# Shaping a nanobody against Immunity protein 51

The starting design was a 118-residue nanobody, modelled against the mostly helical face of Immunity protein 51 from Actinomycetes. Nothing was measured in a lab, so every structure and every effect on binding here was computed.

The target, possibly one domain of the full protein: MAHSQILDIASEHSLTFYCGDLPADPAVVAAQHEPNGYFWEGVATFVAPEIADRLDLDSEAGMFSASGSKTDCQALQAVLEPLIGSSEAISGVITRANEAGFEFDD

The starting nanobody: QVQLQESGGGLVQAGGSLRLSCAASGSISSTNTMGWYRQAPGKEREFVAAITPVGIEAYADSVKGRFTISRDNAKNTVYLQMNSLKPEDTAVYYCAVLVDRSTGDDYWGQGTQVTVSS

This is the structural model for those sequences.
């Protein structure tokens, strides 16, 4: 199963996942970042800014959290899951972010 | 100022394939996220697939491995190759170009019907 889940509470949806033990973590740490919820908010903003802009990003160090419509949560989940699950994939994103001058708030 | 034209829908038997196209015209950056959503009668619209500015291809679990999204930036066109179609894929498929919320609303096509018979 995926590392994240979408919760349906009173017609609002939340995309969440715990941080700290993800397959991506070694690559994130090797790139001198903290693999916390704030880092992943940065990833979402960098790779899918239009989707991230619509969601209410309310993460903590131990958990990524984004709330909004079902379709936006589904879209962001589909974007992030391959990155969460792969050190190679997240390393590529971090490299592109550095080249673009994007700063993570981790 | 942006107009989207979907094509490629139709009637197909289960197990068959279709290729949807969505051409965008007007003032649009080739770096916008473009994607496909679908809505079956009596159901909420759901996400199908998207391709982001950095080239990430994202798929709903229900279509992963069967559908492939691609983009031709020179033509401002996004494609959805749909293989191994199932009756539950029957829906109106909408192309979308996502924009920054501060800029305005997303652009949506009129939709193209896909019907998968058993």
């Amino acid at each position: 199963m995926a590392h994240s889940q979408i919760l349906d509470i009173a017609s609002e949806h939340s995309l969440t996942f715990y941080c700290g033990d993800l397959p991506a973590d070694p690559a994130v740490v090797a790139a001198q970042h903290e693999p916390n919820g704030y880092f992943w908010e940065g990833v979402a903003t960098f790779v899918a800014p239009e989707i991230a802009d619509r969601l209410d990003l309310d993460s903590e160090a131990g958990m990524f959290s984004a709330s909004g419509s079902k379709t936006d949560c589904q879209a962001l989940q589909a974007v992030l899951e391959p990155l969460i699950g792969s050190s190679e994939a997240i390393s590529g994103v971090i490299t592109r972010a550095n080249e673009a001058g994007f700063e993570f708030d981790d | 100022q942006v107009q989207l034209q979907e094509s490629g829908g139709g009637l197909v038997q289960a197990g068959g394939s279709l290729r949807l196209s969505c051409a965008a015209s007007g003032s649009i950056s080739s770096t916008n996220t473009m994607g496909w959503y679908r809505q079956a009668p009596g159901k909420e619209r759901e996400f199908v697939a998207a391709i982001t500015p950095v080239g990430i291809e994202a798929y709903a679990d229900s279509v992963k491995g069967r559908f492939t999204i691609s983009r031709d930036n020179a033509k401002n066109t996004v494609y959805l190759q749909m293989n191994s179609l199932k009756p539950e894929d029957t829906a109106v498929y909408y192309c979308a170009v996502l924009v920054d919320r501060s800029t305005g609303d997303d652009y949506w096509g009129q939709g193209t019907q896909v019907t998968v018979s058993s």

Residues are numbered sequentially along each chain, without an antibody numbering scheme.

The binder's CDR2 lay on a hydrophobic patch. Its V54 rested against target F46 and V47, its I56 against target V47 and L83, and its A58 against target A78 and V79, while its T52 hydrogen-bonded to the backbone of target V47. Alongside, the binder's framework residues Y37 and F47 covered the helix running through target T71, Q74, A75 and A78.

The other loops met a charged stretch. Binder T33, in CDR1, hydrogen-bonded to target E50. In CDR3, L98 lay against target E50, I51 and R54, D100 and R101 both sat by target D53, and D106 formed a salt bridge with target R54.

Each variant carried one or more swaps in the binder and was compared with its parent, the best design up to that point.

## CDR2 and the hydrophobic patch

Carrying V54Q/I56V/D100Y, the binder was predicted to be greatly impaired relative to the parent. It had no reliable pose, so only the old contacts offer clues. Glutamine put a polar amide where valine had met target F46 and V47, and the shorter side chain at binder position 56 may have fallen short of target L83. Tyrosine removed a negative charge near target D53 but added a bulky ring. Any of these could have been responsible.

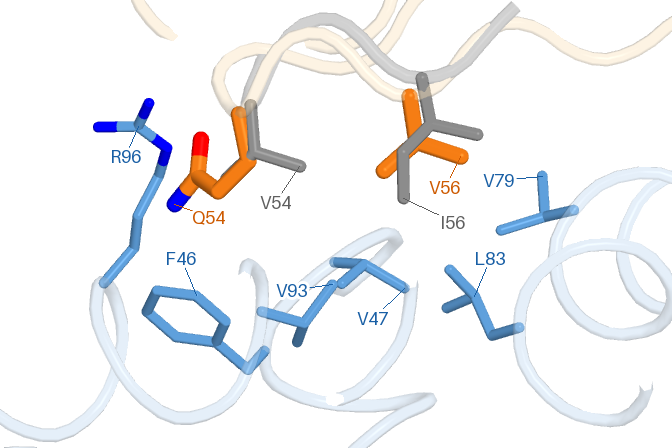
V54Q and I56V near target F46, V47, V79 and L83, with old side chains in gray, new ones in orange and target residues in blue. In every panel, a dashed line is a polar contact in that particular model; the text follows the consensus of the predictions, so the two can differ.

V54D/A58W/D106N likely made a far poorer binder than the parent, again without a dependable placement. Aspartate brought a charge to the hydrophobic patch, where shedding its water would be costly. Tryptophan needed much more room than the alanine that had fitted against target A78 and V79. Asparagine, being neutral, could not keep the salt bridge to target R54.

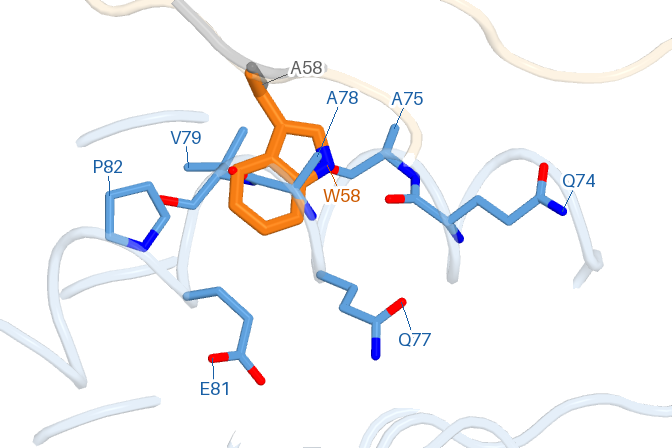
A58W, with the variant laid onto the earlier design's pose, near target A75, A78 and V79.

Y59K versus the parent came out about equivalent in predicted binding. This CDR2 tyrosine had only grazed target A78, and lysine did the same. Elsewhere, binder L98 lost contact with target R54 at no evident cost. Position 59 seemed too peripheral for the exchange to matter, and the swap was not kept.

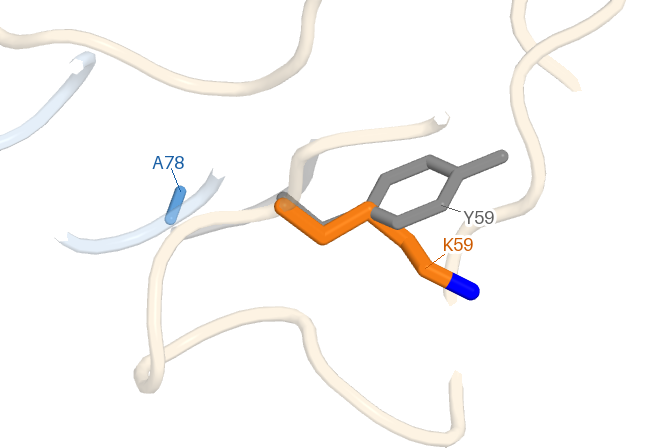
Y59K beside target A78.

I56L was probably a tighter binder than the parent. Isoleucine had touched target V47 and L83, whereas leucine lay against V79 and L83. The two side chains are the same size, but leucine branches one carbon farther from the backbone, which may have suited the shape of this patch better.

The effects reached other residues too. Binder P53 settled against target P49 and binder V99 gained a backbone hydrogen bond to target R54, although binder L98 lost its contact with that arginine. Since the swap came alone, it could take the credit, and this variant became the parent.

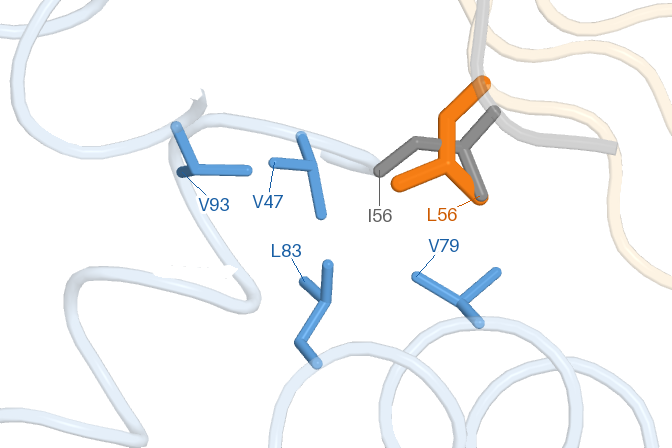
I56L among target V47, V79, L83 and V93.

## CDR3 and the charged stretch

With R101V/D106W, the binder's predicted grip was much worse than the parent's, and no trustworthy pose emerged. Binder R101 had lain against target D53 and shared hydrogen bonds with it, while binder D106 had paired with target R54. Valine and tryptophan took away both complementary charges at once, a plausible reason for the drop.

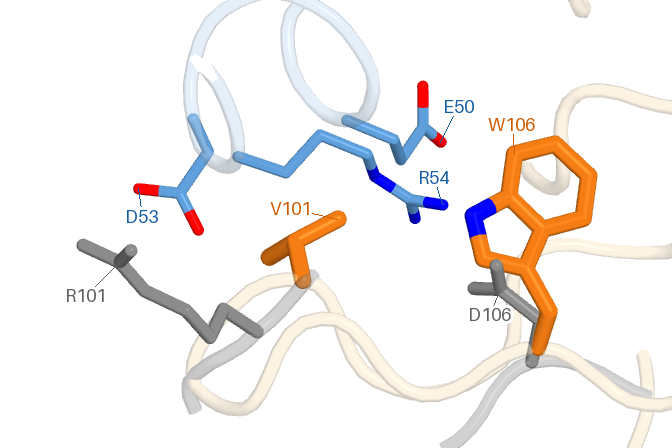
R101V and D106W, with the variant laid onto the earlier design's pose, near target E50, D53 and R54.

R101E/D106Y, at the same two CDR3 positions, likely gave a much poorer binder than the parent. Its placement was also uncertain. Glutamate would have set a negative charge beside target D53, and tyrosine offered target R54 no countercharge. Because both positions changed together again, their separate importance remained unknown.

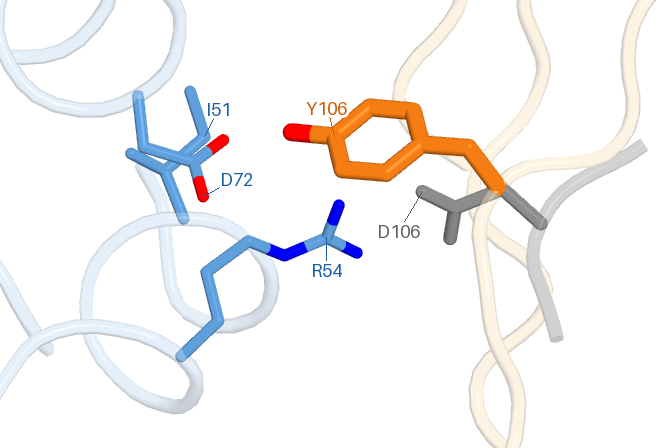
D106Y, with the variant laid onto the earlier design's pose, near target I51, R54 and D72.

Set against the parent, N32H/G55E/D100T was predicted to be stronger. Histidine in CDR1 only brushed target E50, as asparagine had. Binder G55 had been at the fringe of target R96, and the glutamate replacing it found no lasting partner. Binder P53 also slipped away from target P49.

The clearest change was in CDR3, where aspartate had sat close to the like charge of target D53. Neutral threonine instead nestled against target E50 and D53. Relief of that repulsion is an appealing explanation, though no variant tested D100T alone. All three swaps were carried forward.

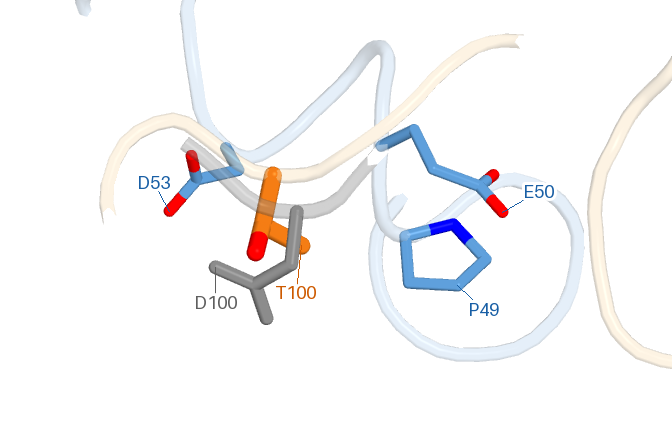
D100T next to target P49, E50 and D53.

T100K was probably indistinguishable from this new parent. Lysine kept the contacts with target E50 and D53 and extended to target P49, which binder P53 also touched again. A positive charge between two acids might have been expected to help, but no salt bridge appeared. Perhaps avoiding a negative charge was what mattered most here. Threonine stayed.

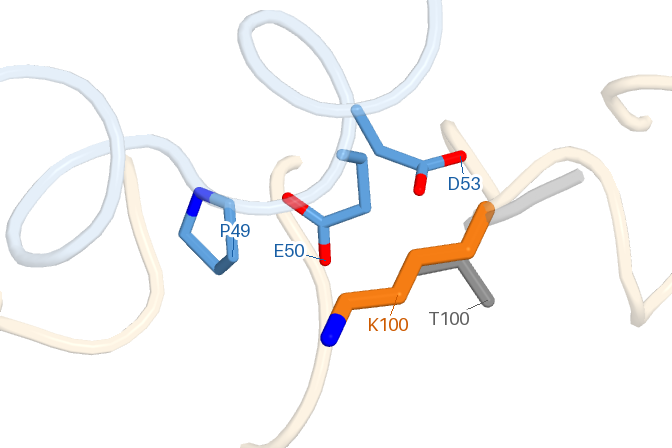
T100K next to target P49, E50 and D53.

## Around target E50 and A78

Carrying T33R/V54Y/R101E, the binder was computed to be heavily impaired against the parent and could not be placed with confidence. Binder T33 had hydrogen-bonded to target E50, and a long arginine might not reproduce that close geometry despite its favorable charge. Tyrosine added bulk beside target F46 and V47. Glutamate reversed the charge of binder R101, which in this parent formed a salt bridge with target D53.

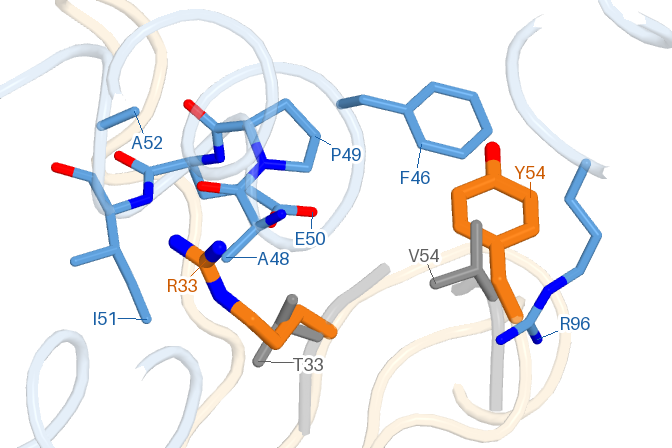
V54Y and T33R, with the variant laid onto the earlier design's pose, near target F46, P49, E50 and R96.

A58K/T100Y was likely a far poorer binder than the parent, with no settled pose. Lysine put a long, charged chain where alanine had tucked against target A78 and V79. Tyrosine placed a ring where threonine had met target E50 and D53. Binder position 100 had already accepted a long lysine, which casts some suspicion on position 58, but a rigid ring is a different test.

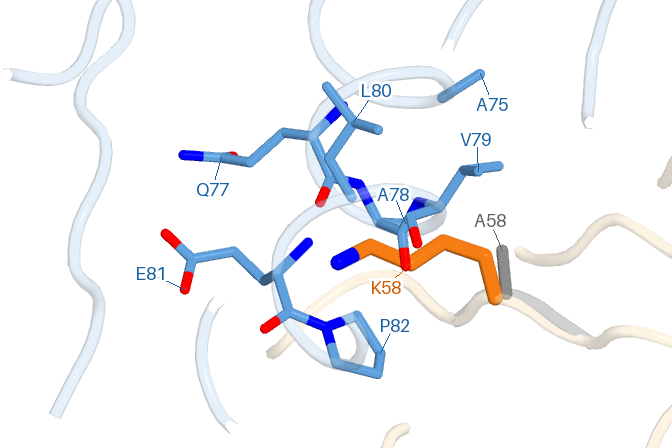
A58K, with the variant laid onto the earlier design's pose, near target A75, A78, V79 and P82.

V54T/A58F versus the parent was much weaker in the prediction, and its pose was unreliable. Threonine resembles valine in shape but brought a hydroxyl to target F46 and V47. Phenylalanine kept the site by target A78 and V79 nonpolar while greatly enlarging the side chain. Tryptophan, lysine and phenylalanine at binder position 58 had all appeared in much weaker variants, suggesting limited room, although each came with other swaps.

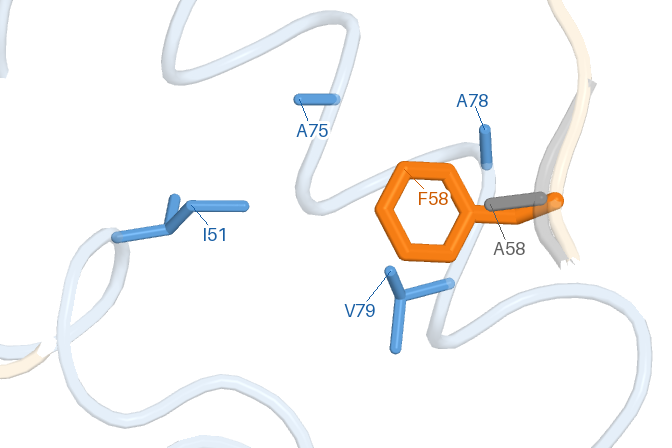
A58F, with the variant laid onto the earlier design's pose, near target I51, A75, A78 and V79.

T33D/P53R was probably far looser than the parent. This variant did have a pose to inspect. Aspartate touched target A48 and E50 and hydrogen-bonded to the E50 backbone, but it also brought two negative charges together. Arginine, replacing a CDR2 proline that had made little contact, lay against target P49 and formed a salt bridge with target E50.

Meanwhile, binder V54 left target F46, binder L98 left target E50, and binder R101 moved its salt bridge from target D53 to D56. Repulsion and disturbed packing may have outweighed the new ion pair.

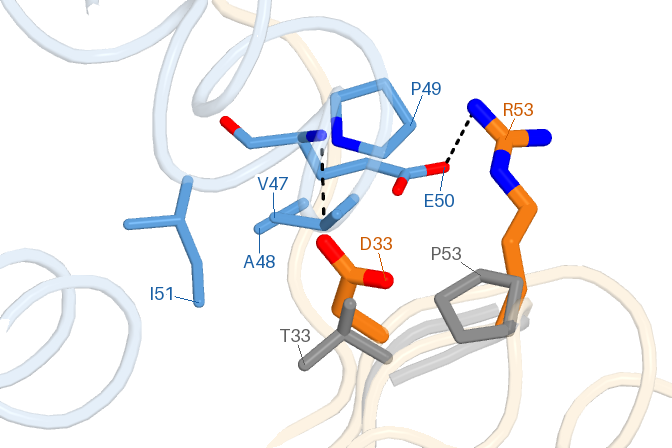
T33D and P53R near target A48, P49 and E50.

## The surroundings of target R54

With P53S/V99I/D106L, predicted binding fell far below the parent's. Serine and isoleucine stayed at the margin of the interface, like the residues they replaced. Leucine still touched target R54 but could not form aspartate's salt bridge. Binder V54 and L56 also lost target F46 and V47, respectively, and binder R101 lost its salt bridge to target D53. The missing charge may have mattered, as may a CDR2 loop made more flexible without its proline.

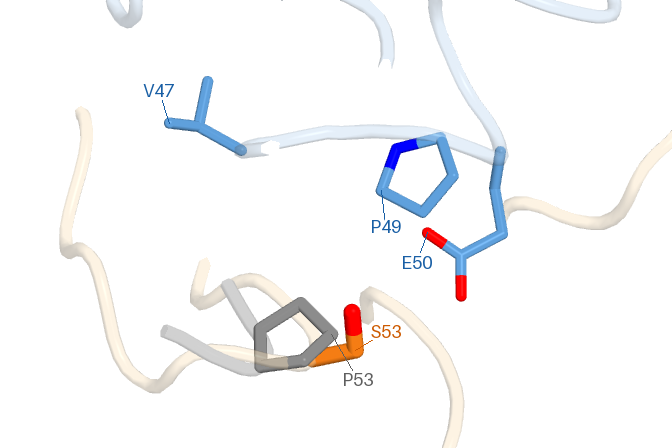
P53S near target V47, P49 and E50.

Y59W/L98Q likely made a much poorer binder than the parent. Tryptophan only skimmed target A78, like tyrosine and lysine before it, so the CDR3 swap was the more natural suspect. Leucine had lain against target E50 and I51, while glutamine met I51 and R54, putting a polar group against a hydrophobic residue.

Binder H32 gained contact with target E50, but binder D106 ended up near the like charge of target D72. Binder L56 lost target L83, and the salt bridge from binder R101 to target D53 disappeared.

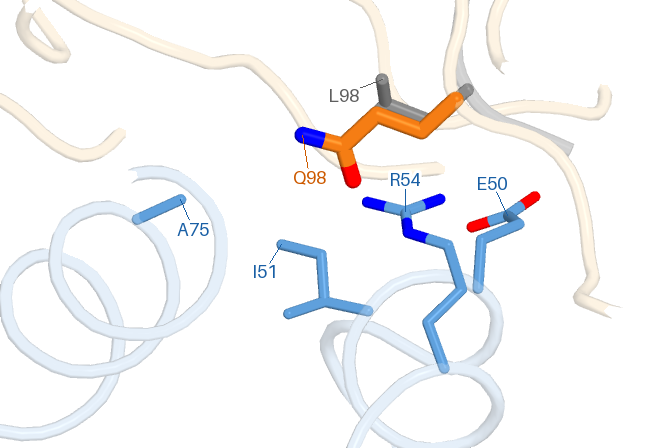
L98Q among target E50, I51, R54 and A75.

Compared with the parent, V99L/T103E was predicted to be stronger. Valine had only glancing contact with target E50 and R54 in this parent, whereas leucine made a backbone hydrogen bond to R54. Neither threonine nor glutamate at binder position 103 held a steady contact. Binder H32 and P53 closed onto target E50 and P49, respectively, and binder R101 gained a hydrogen bond to the backbone of target R54.

These changes hint at a better-seated CDR3, though the contacts do not show which swap caused it. The salt bridge from binder R101 to target D53 was lost here too, so its loss alone was a poor explanation for earlier drops. Both swaps were kept.

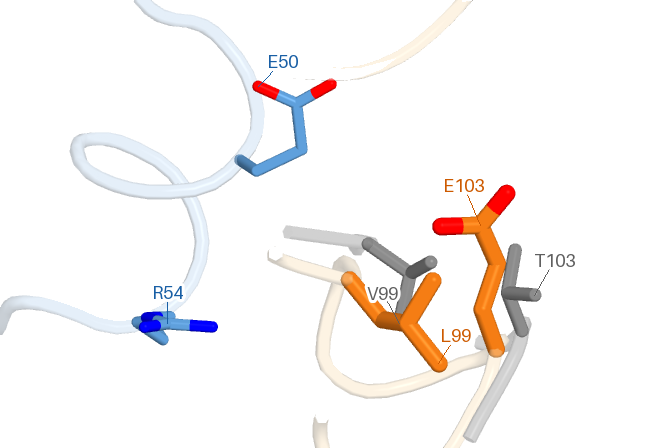
V99L and T103E, with target E50 and R54.

T52Y/R101I/D106V was probably far looser than that parent and yielded no credible pose. Tyrosine replaced the small threonine that had hydrogen-bonded to the backbone of target V47, and may have crowded the site. Isoleucine and valine stripped away the charged side chains that had faced target D53 and R54.

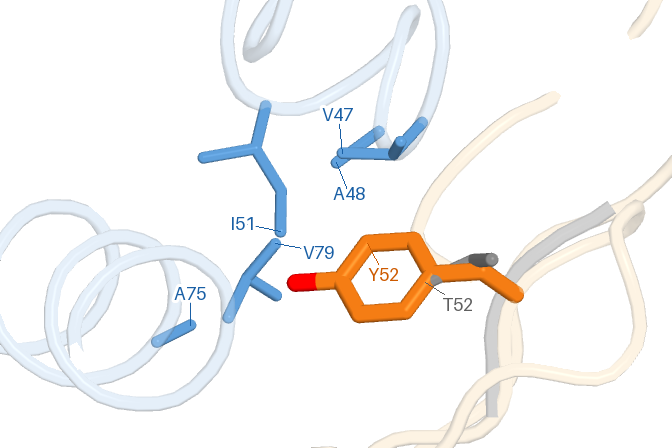
T52Y, with the variant laid onto the earlier design's pose, near target V47, A48, I51 and V79.

## The whole interface

The best design overall carried N32H/G55E/I56L/V99L/D100T/T103E. It was predicted to bind far better than the start, with a confidently modelled interface.

Its sequence: QVQLQESGGGLVQAGGSLRLSCAASGSISSTHTMGWYRQAPGKEREFVAAITPVELEAYADSVKGRFTISRDNAKNTVYLQMNSLKPEDTAVYYCAVLLTRSEGDDYWGQGTQVTVSS

In that model, binder L56 reached target V47, V79 and L83 together, and the binder's framework E44 formed a salt bridge with target K70.

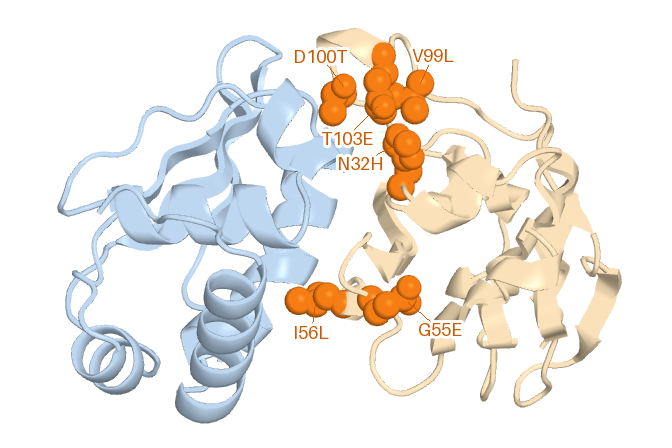
The final complex, with the target in pale blue, the binder in pale orange and side chains that differ from the start as orange spheres.

On the hydrophobic patch, the predictions favored a close, nonpolar fit: valine at binder position 54, leucine at 56 and alanine at 58, with T52 bonding to the target backbone. The binder's Y37 and F47 covered the neighboring helix but were never varied.

Along the charged stretch, they favored binder T33 for hydrogen bonds to target E50, and hydrophobic L98 against target I51. Binder position 100 did equally well with threonine or lysine, while R101 and D106 complemented target D53 and R54. The backbone of binder L99 also engaged target R54.

Only I56L was an isolated gain, so most of these preferences are inferences from combined swaps. With that caveat, the predictions favored avoiding bulk at binder positions 52 and 58, polar groups at 54 and 98, and acids facing target E50 or D53, while keeping the charges at binder positions 101 and 106 intact.